Substitutions in a minibinder against an ester cyclase

The target is an ester cyclase from Ktedonobacteraceae.

Target sequence: MSVEENKVLVCRAVKAIWNRGDLSYVDGAYSSGYLHHDSNLPAVRTREDFKRWVAESRNAFPDVHVTTEDLIAEHDKVMCRLIVQGTYASPFGMLTSIPTTGKPITVSGVVIFRVVGGKIAEDWYHIDTLSIMQQLGLLPVVRIMSA

Starting binder sequence: MEKKDLYFFDLDFRFYDKNNRLVKVNYVDIPVKMPKSEVDEFIKASEDAAKALLKASKDSPLKIKSVHLDILVIDKNETRRVKFKAD

Modelled complex:
Amino acid sequence: MSVEENKVLVCRAVKAIWNRGDLSYVDGAYSSGYLHHDSNLPAVRTREDFKRWVAESRNAFPDVHVTTEDLIAEHDKVMCRLIVQGTYASPFGMLTSIPTTGKPITVSGVVIFRVVGGKIAEDWYHIDTLSIMQQLGLLPVVRIMSA
Amino acid sequence: MEKKDLYFFDLDFRFYDKNNRLVKVNYVDIPVKMPKSEVDEFIKASEDAAKALLKASKDSPLKIKSVHLDILVIDKNETRRVKFKAD
């Protein structure tokens, strides 16, 4: 597939999965040997792990919305710079102790996808988890002191 | 001779209420063969659609204040991003 076809595949996959919650799209658009990489989520590795994590994330943030800010491709790689918005509505993972008072979050991230044979074979998620925890009150906001 | 190329237009309309909360989203994916010279006209028409959607939302019980539009234009050479806000 061409690089523009890879960009379209990735753009459609991200919106189908995250914005529409169509987890069956993973079965068609992701290879059976798909590997997920996120150092914040070492237990999320396989296609089935990823589907479960998406479902749990959408339960915690049922209004999650992903906007694609940049889309760059070369050879078999597509880089996608994202803005993620959502409202924390249900206890989830390390956020379980934080009140679900409807506080909205906005966070940026980058995902690199490897596309083989018209399917997503592998990806690397780099989501600004620190910012999420700060916006939800789990961690303090870092400030840079004036000189 | 004006060559037609394949463009993928990804339109993301986001509707915000008076409290700046995202309350409605519309997505449109459009593959279109067109001359390069018509791409800016399509973008302008999409921006006009965001303005029209805001006007049509004045009577909505959702209390819509603004409509944000993000456009991705993907072709064989590049990906172009356009952001627009109607308020």

All structures and outcomes described here are computed predictions, not measurements.

Trial 1 makes the binder substitutions D12→R and P31→S, which are predicted to be detrimental to binding. Beforehand, D12 in the first strand hydrogen-bonds to target H65, and P31 in the second grazes target R12. The variant cannot be placed reliably on the target. Arginine may be unwelcome near the positive target K15, but the two changes cannot be separated. The starting design remains the running best.

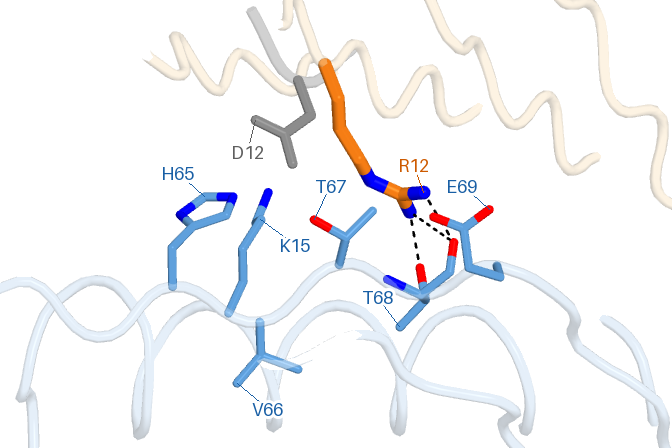
D12→R near target K15, H65 and T67, with the old side chain gray, the new one orange and target residues blue. In every panel, a dashed line is a polar contact in that particular model; a bond that most other predictions lack is treated as absent in the text.

In trial 2, the modelled interface after I74→T is plausibly less stable. This third-strand isoleucine lies against target E4, K7, V8 and L71, and with threonine no dependable binding arrangement emerges. A smaller, polar side chain probably suits this largely aliphatic contact poorly. I74 stays.

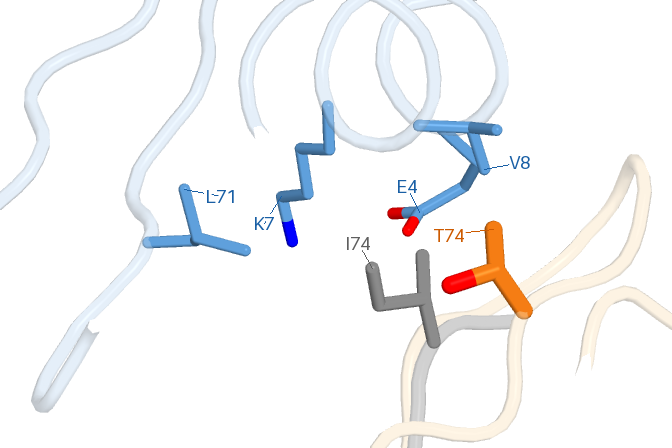
I74→T beside target E4, K7, V8 and L71.

Trial 3 combines P31→D and E78→Q, and the variant is predicted to perform on par with the running best. D31 forms a salt bridge with target R12, while position 78, in the fourth strand, loses a faint contact with target K7. The new ion pair may only repay the cost of taking its charges out of water. Neither substitution is kept.

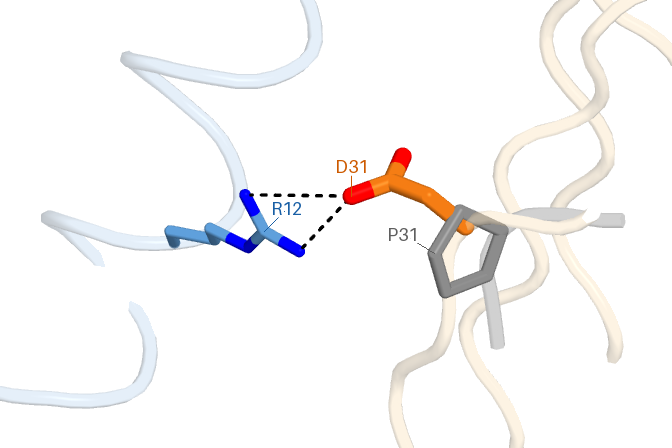
P31→D beside target R12.

In trial 4, L22→K with Y27→L seems to leave predicted complex formation unaffected. In a loop, K22 retains the contact with target H65, reaches target D63, and hydrogen-bonds to H65 and the target's V64 backbone. In the second strand, L27 gives up tyrosine's contacts with target N19 and H65, including a hydrogen bond, and rests against target K15 and R20. Gains and losses may cancel, and the pair is set aside.

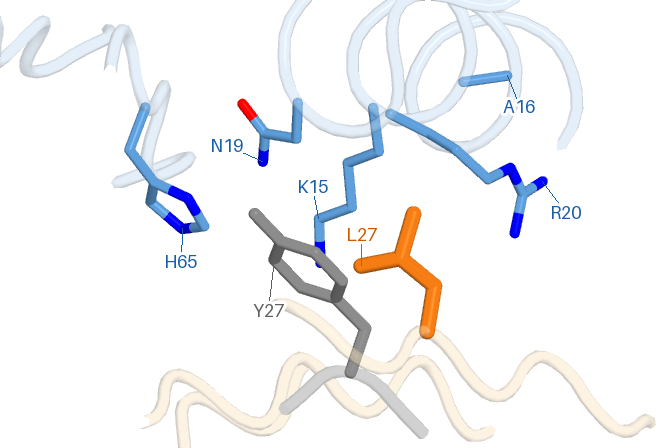
Y27→L among target K15, N19, R20 and H65.

When trial 5 puts D70→W into the binder, predicted affinity holds. Both side chains touch target T67 from the third strand, and tryptophan removes a negative charge close to target E69. That relief may be offset elsewhere, as binder Y16 loses its hydrogen bond to target Q85 and binder L22 and V25 part from target H65. D70 stays.

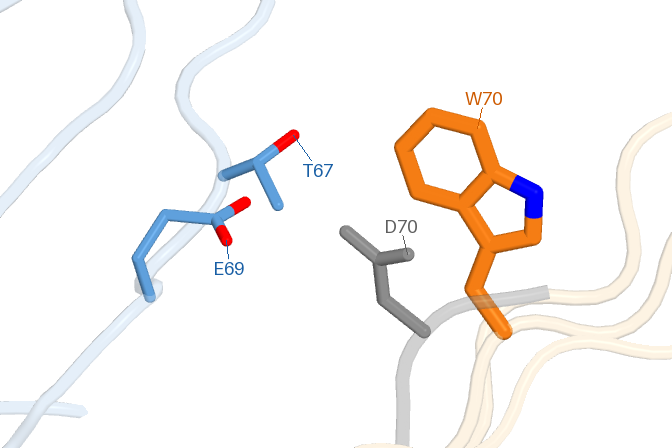
D70→W beside target T67 and E69.

Trial 6, F8→M, is computed to be detrimental to binding. The first-strand phenylalanine covers target V8, whereas the methionine variant has no well-defined position on the target. A rigid ring probably serves this helix surface better than a flexible chain does, even a hydrophobic one. The substitution is dropped.

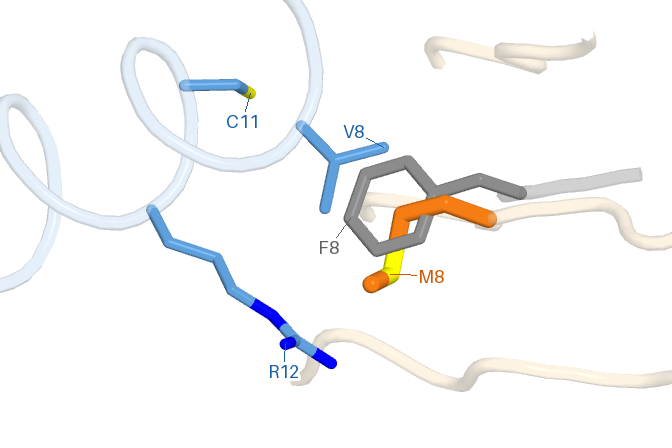
F8→M near target V8, C11 and R12.

After I74→V and D75→G in trial 7, the modelled interface is plausibly as stable as before. V74 keeps target E4 and V8 but no longer reaches K7 or L71, and binder L72 picks up the L71 contact. Position 75 skims target E4 either way. Valine has nearly the shape of threonine, so its tolerance here suggests that polarity, more than size, was the trouble in trial 2. The running best is unchanged.

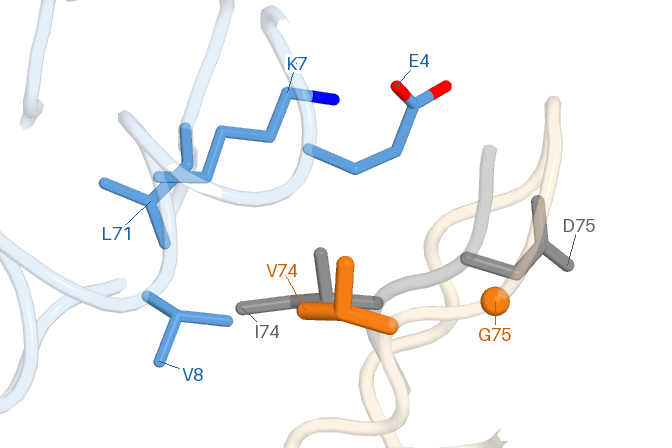
I74→V and D75→G near target E4, K7, V8 and L71.

The D10→F variant of trial 8 is predicted to perform better than the running best. The first-strand aspartate touches target C11 and forms a salt bridge with target K15; phenylalanine instead spreads across target V8, C11 and R12. Burying this helical patch, which offers nonpolar side chains and the hydrocarbon stem of an arginine, appears to be worth more than the ion pair. D10→F is carried forward.

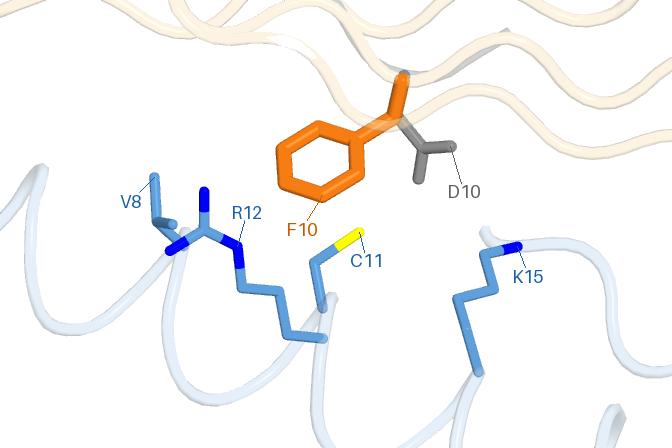
D10→F against target V8, C11, R12 and K15.

In trial 9, F10→Y with D29→H seems to strongly disfavor complex formation in the prediction. The running best has F10 on target V8, C11 and R12, and second-strand D29 in a salt bridge with that arginine. The variant finds no trustworthy placement. A buried tyrosine hydroxyl, the loss of the acidic partner for R12, or both could be responsible. Both substitutions are discarded.

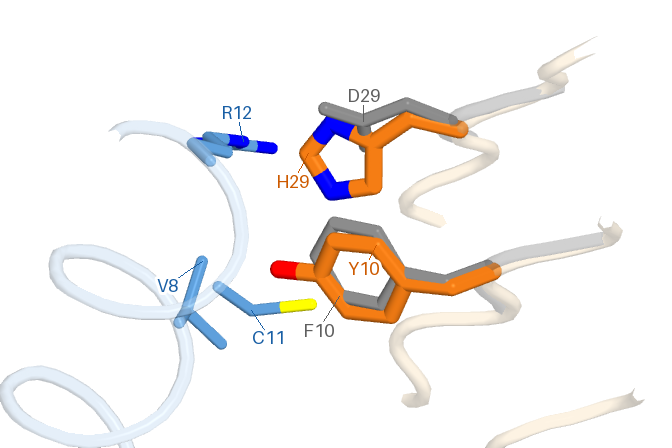
F10→Y and D29→H, with the variant laid onto the earlier design's pose, near target V8, C11 and R12.

With D75→Y in trial 10, expected affinity holds. Aspartate and tyrosine alike only brush target E4, which suggests that this third-strand side chain contributes little to the interface. D75 stays.

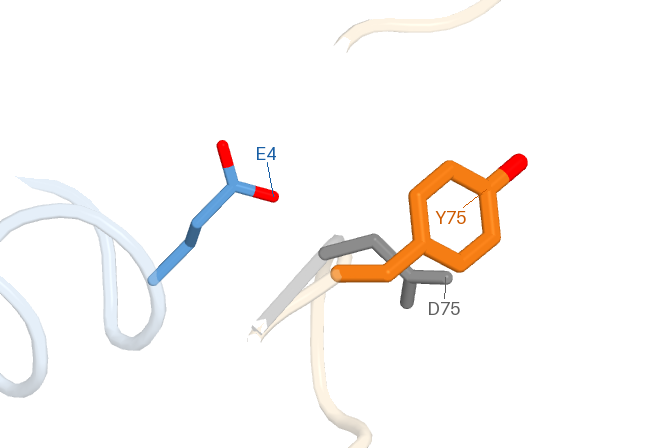
D75→Y near target E4.

Trial 11 pairs F8→Y with R14→S, both in the first strand, and is predicted to be beneficial for binding. Y8 preserves the ring's contact with target V8, while S14 largely withdraws from target H65, against which the arginine lay. Binder F10 now also reaches target K15, and binder D12 loses its hydrogen bond to H65. These contacts do not clearly explain the gain. Both substitutions are carried forward.

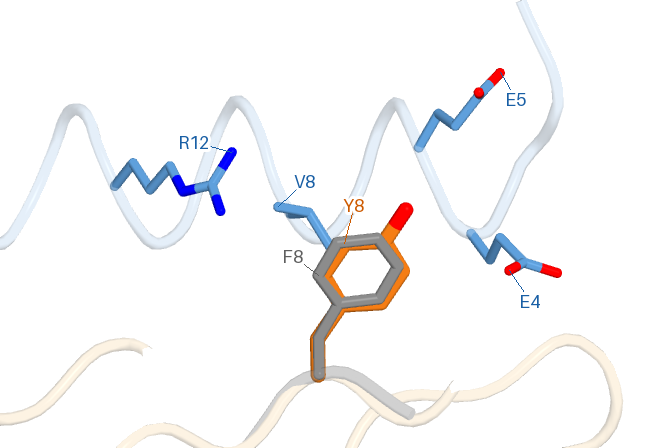
F8→Y near target E4, E5, V8 and R12.

In trial 12, the modelled interface after Y27→E is plausibly more stable. Tyrosine lies against target N19, R20 and H65; glutamate forms salt bridges with target K15 and R20 and a hydrogen bond with N19. Leucine reached the same basic residues in trial 4 without a net gain, though in a different background, so charge complementarity is the likely advantage. Y27→E joins the running best.

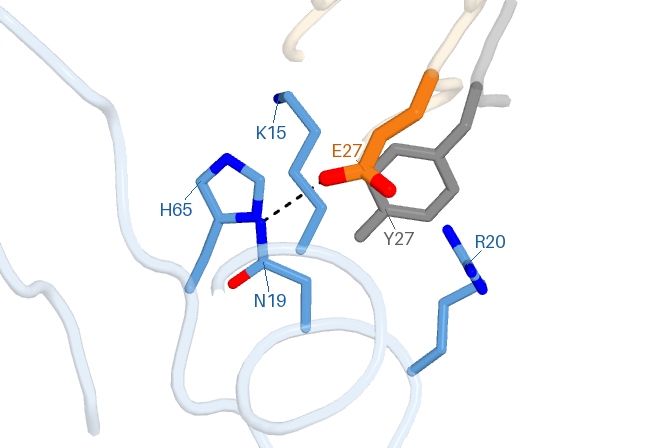
Y27→E among target K15, N19, R20 and H65.

The variant of trial 13, with R21→K and R81→K, is predicted to outperform the running best. Loop position 21 loses its marginal contacts with target G102 and P104. In the fourth strand, K81 keeps the salt bridge with target E69 but shifts its hydrogen bond from the backbone of E69 to that of target T68. It also escapes the close approach to the target's own R81, and binder T79 settles against target L71. Reduced repulsion is a reasonable explanation, although neither substitution is tested alone. Both are kept.

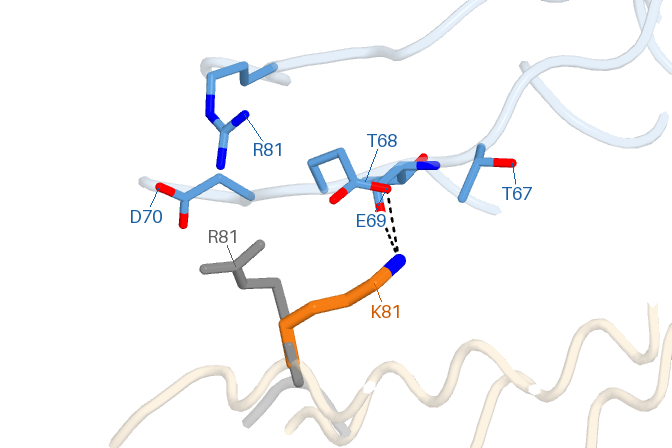
Binder R81→K near target T68, E69 and R81.

In trial 14, D12→I with K76→H seems to disfavor predicted complex formation by a wide margin. I12 touches target H65 and T67 but cannot make aspartate's hydrogen bond to H65 or its salt bridge with target K15. Binder E27 loses its own bridge to K15, while loop residue H76 turns a slight contact with target E4 into a hydrogen bond through its backbone. Since the H65 bond disappeared without evident harm in trial 11, the lost charge pairing at K15 is the likelier cause, though H76 may contribute. Neither change is kept.

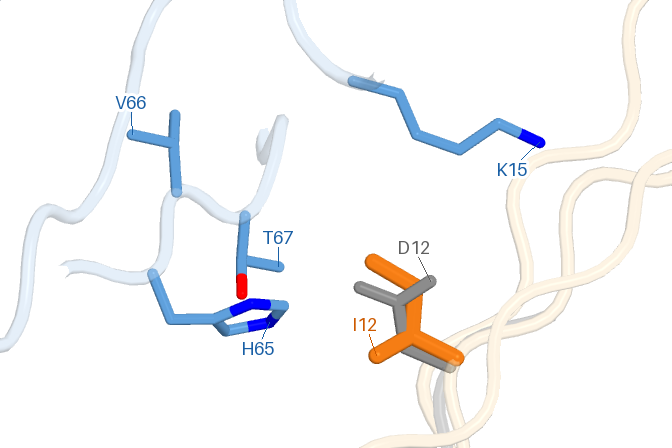
D12→I near target K15, H65 and T67.

When trial 15 introduces D75→S, computed affinity holds. Serine makes the same glancing contact with target E4 as aspartate, in keeping with the tolerance of glycine and tyrosine here. The running best stands.

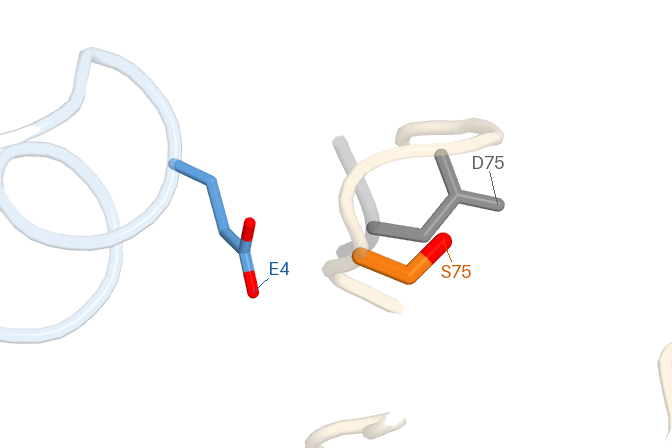
D75→S near target E4.

Trial 16, the reversal S14→R, is predicted to be neutral for binding. Serine has no persistent target contact, whereas arginine lies along target H65 and T67. Meanwhile binder D12 loses its salt bridge with target K15, perhaps offsetting the added contact. The result hints that Y8 mattered more than S14 in trial 11, although the background has since changed. S14 stays.

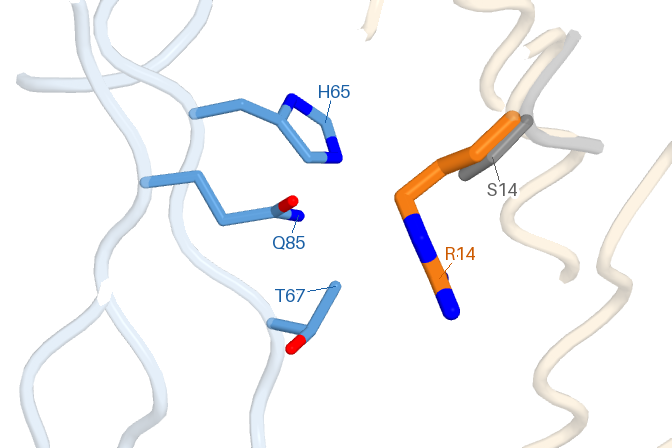
S14→R near target H65, T67 and Q85.

After F10→L and Y16→K in trial 17, the modelled interface is plausibly less stable. F10 spans target V8, C11, R12 and K15, but leucine reaches only C11. Further along the first strand, K16 loses tyrosine's hydrogen bond to target Q85 and scarcely meets that residue. Either loss could account for the decline, and both substitutions are dropped.

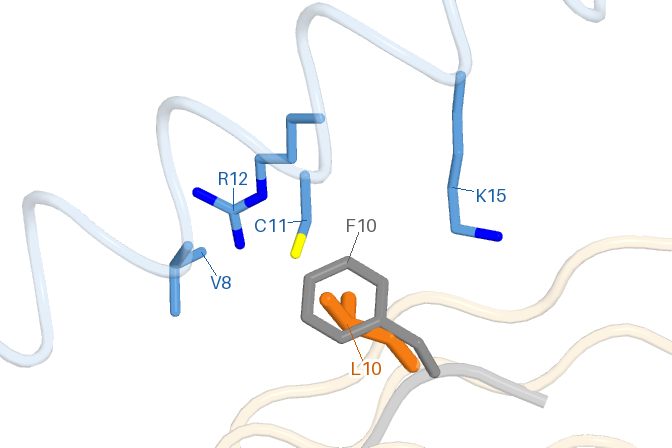
F10→L against target V8, C11, R12 and K15.

The best design overall is that of trial 13, carrying F8→Y, D10→F, R14→S, R21→K, Y27→E and R81→K. It is predicted to bind far better than the starting design, and its interface is modelled with confidence.

Final binder sequence: MEKKDLYYFFLDFSFYDKNNKLVKVNEVDIPVKMPKSEVDEFIKASEDAAKALLKASKDSPLKIKSVHLDILVIDKNETRKVKFKAD

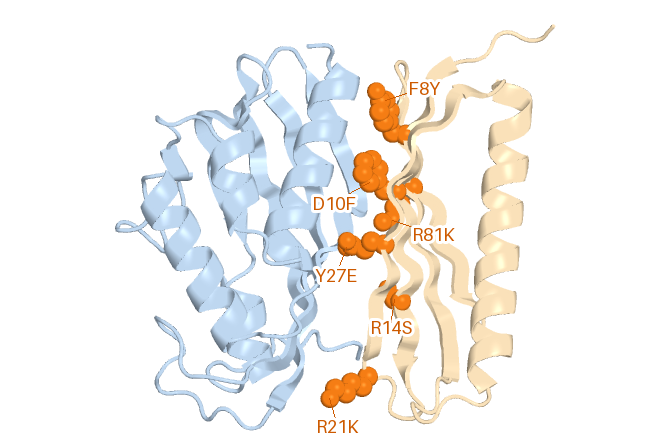
The whole final complex, with the target pale blue, the binder pale orange and the side chains that differ from the start as orange spheres.

Against this target, the predictions favor a sheet that covers the nonpolar surface around target V8, C11 and L71. That calls for an aromatic ring at binder position 8, phenylalanine at 10, and isoleucine or possibly valine at 74, with L72 alongside. Around this patch they favor complementary charges: acidic binder residues at 12 and 27 for target K15 and at 29 for target R12, and lysines at 81 and 83 for target E69. Binder Y16 and T79 supply hydrogen bonds to target Q85 and K7, respectively, although their separate worth is untested. Binder positions 14, 70 and 75 tolerate the changes tried without rewarding them.

The predictions argue against methionine at binder position 8 and a polar side chain such as threonine at 74. With less certainty, because the evidence comes from paired substitutions, they also argue against shrinking or hydroxylating binder F10 and against removing the negative charge at 12 or 29.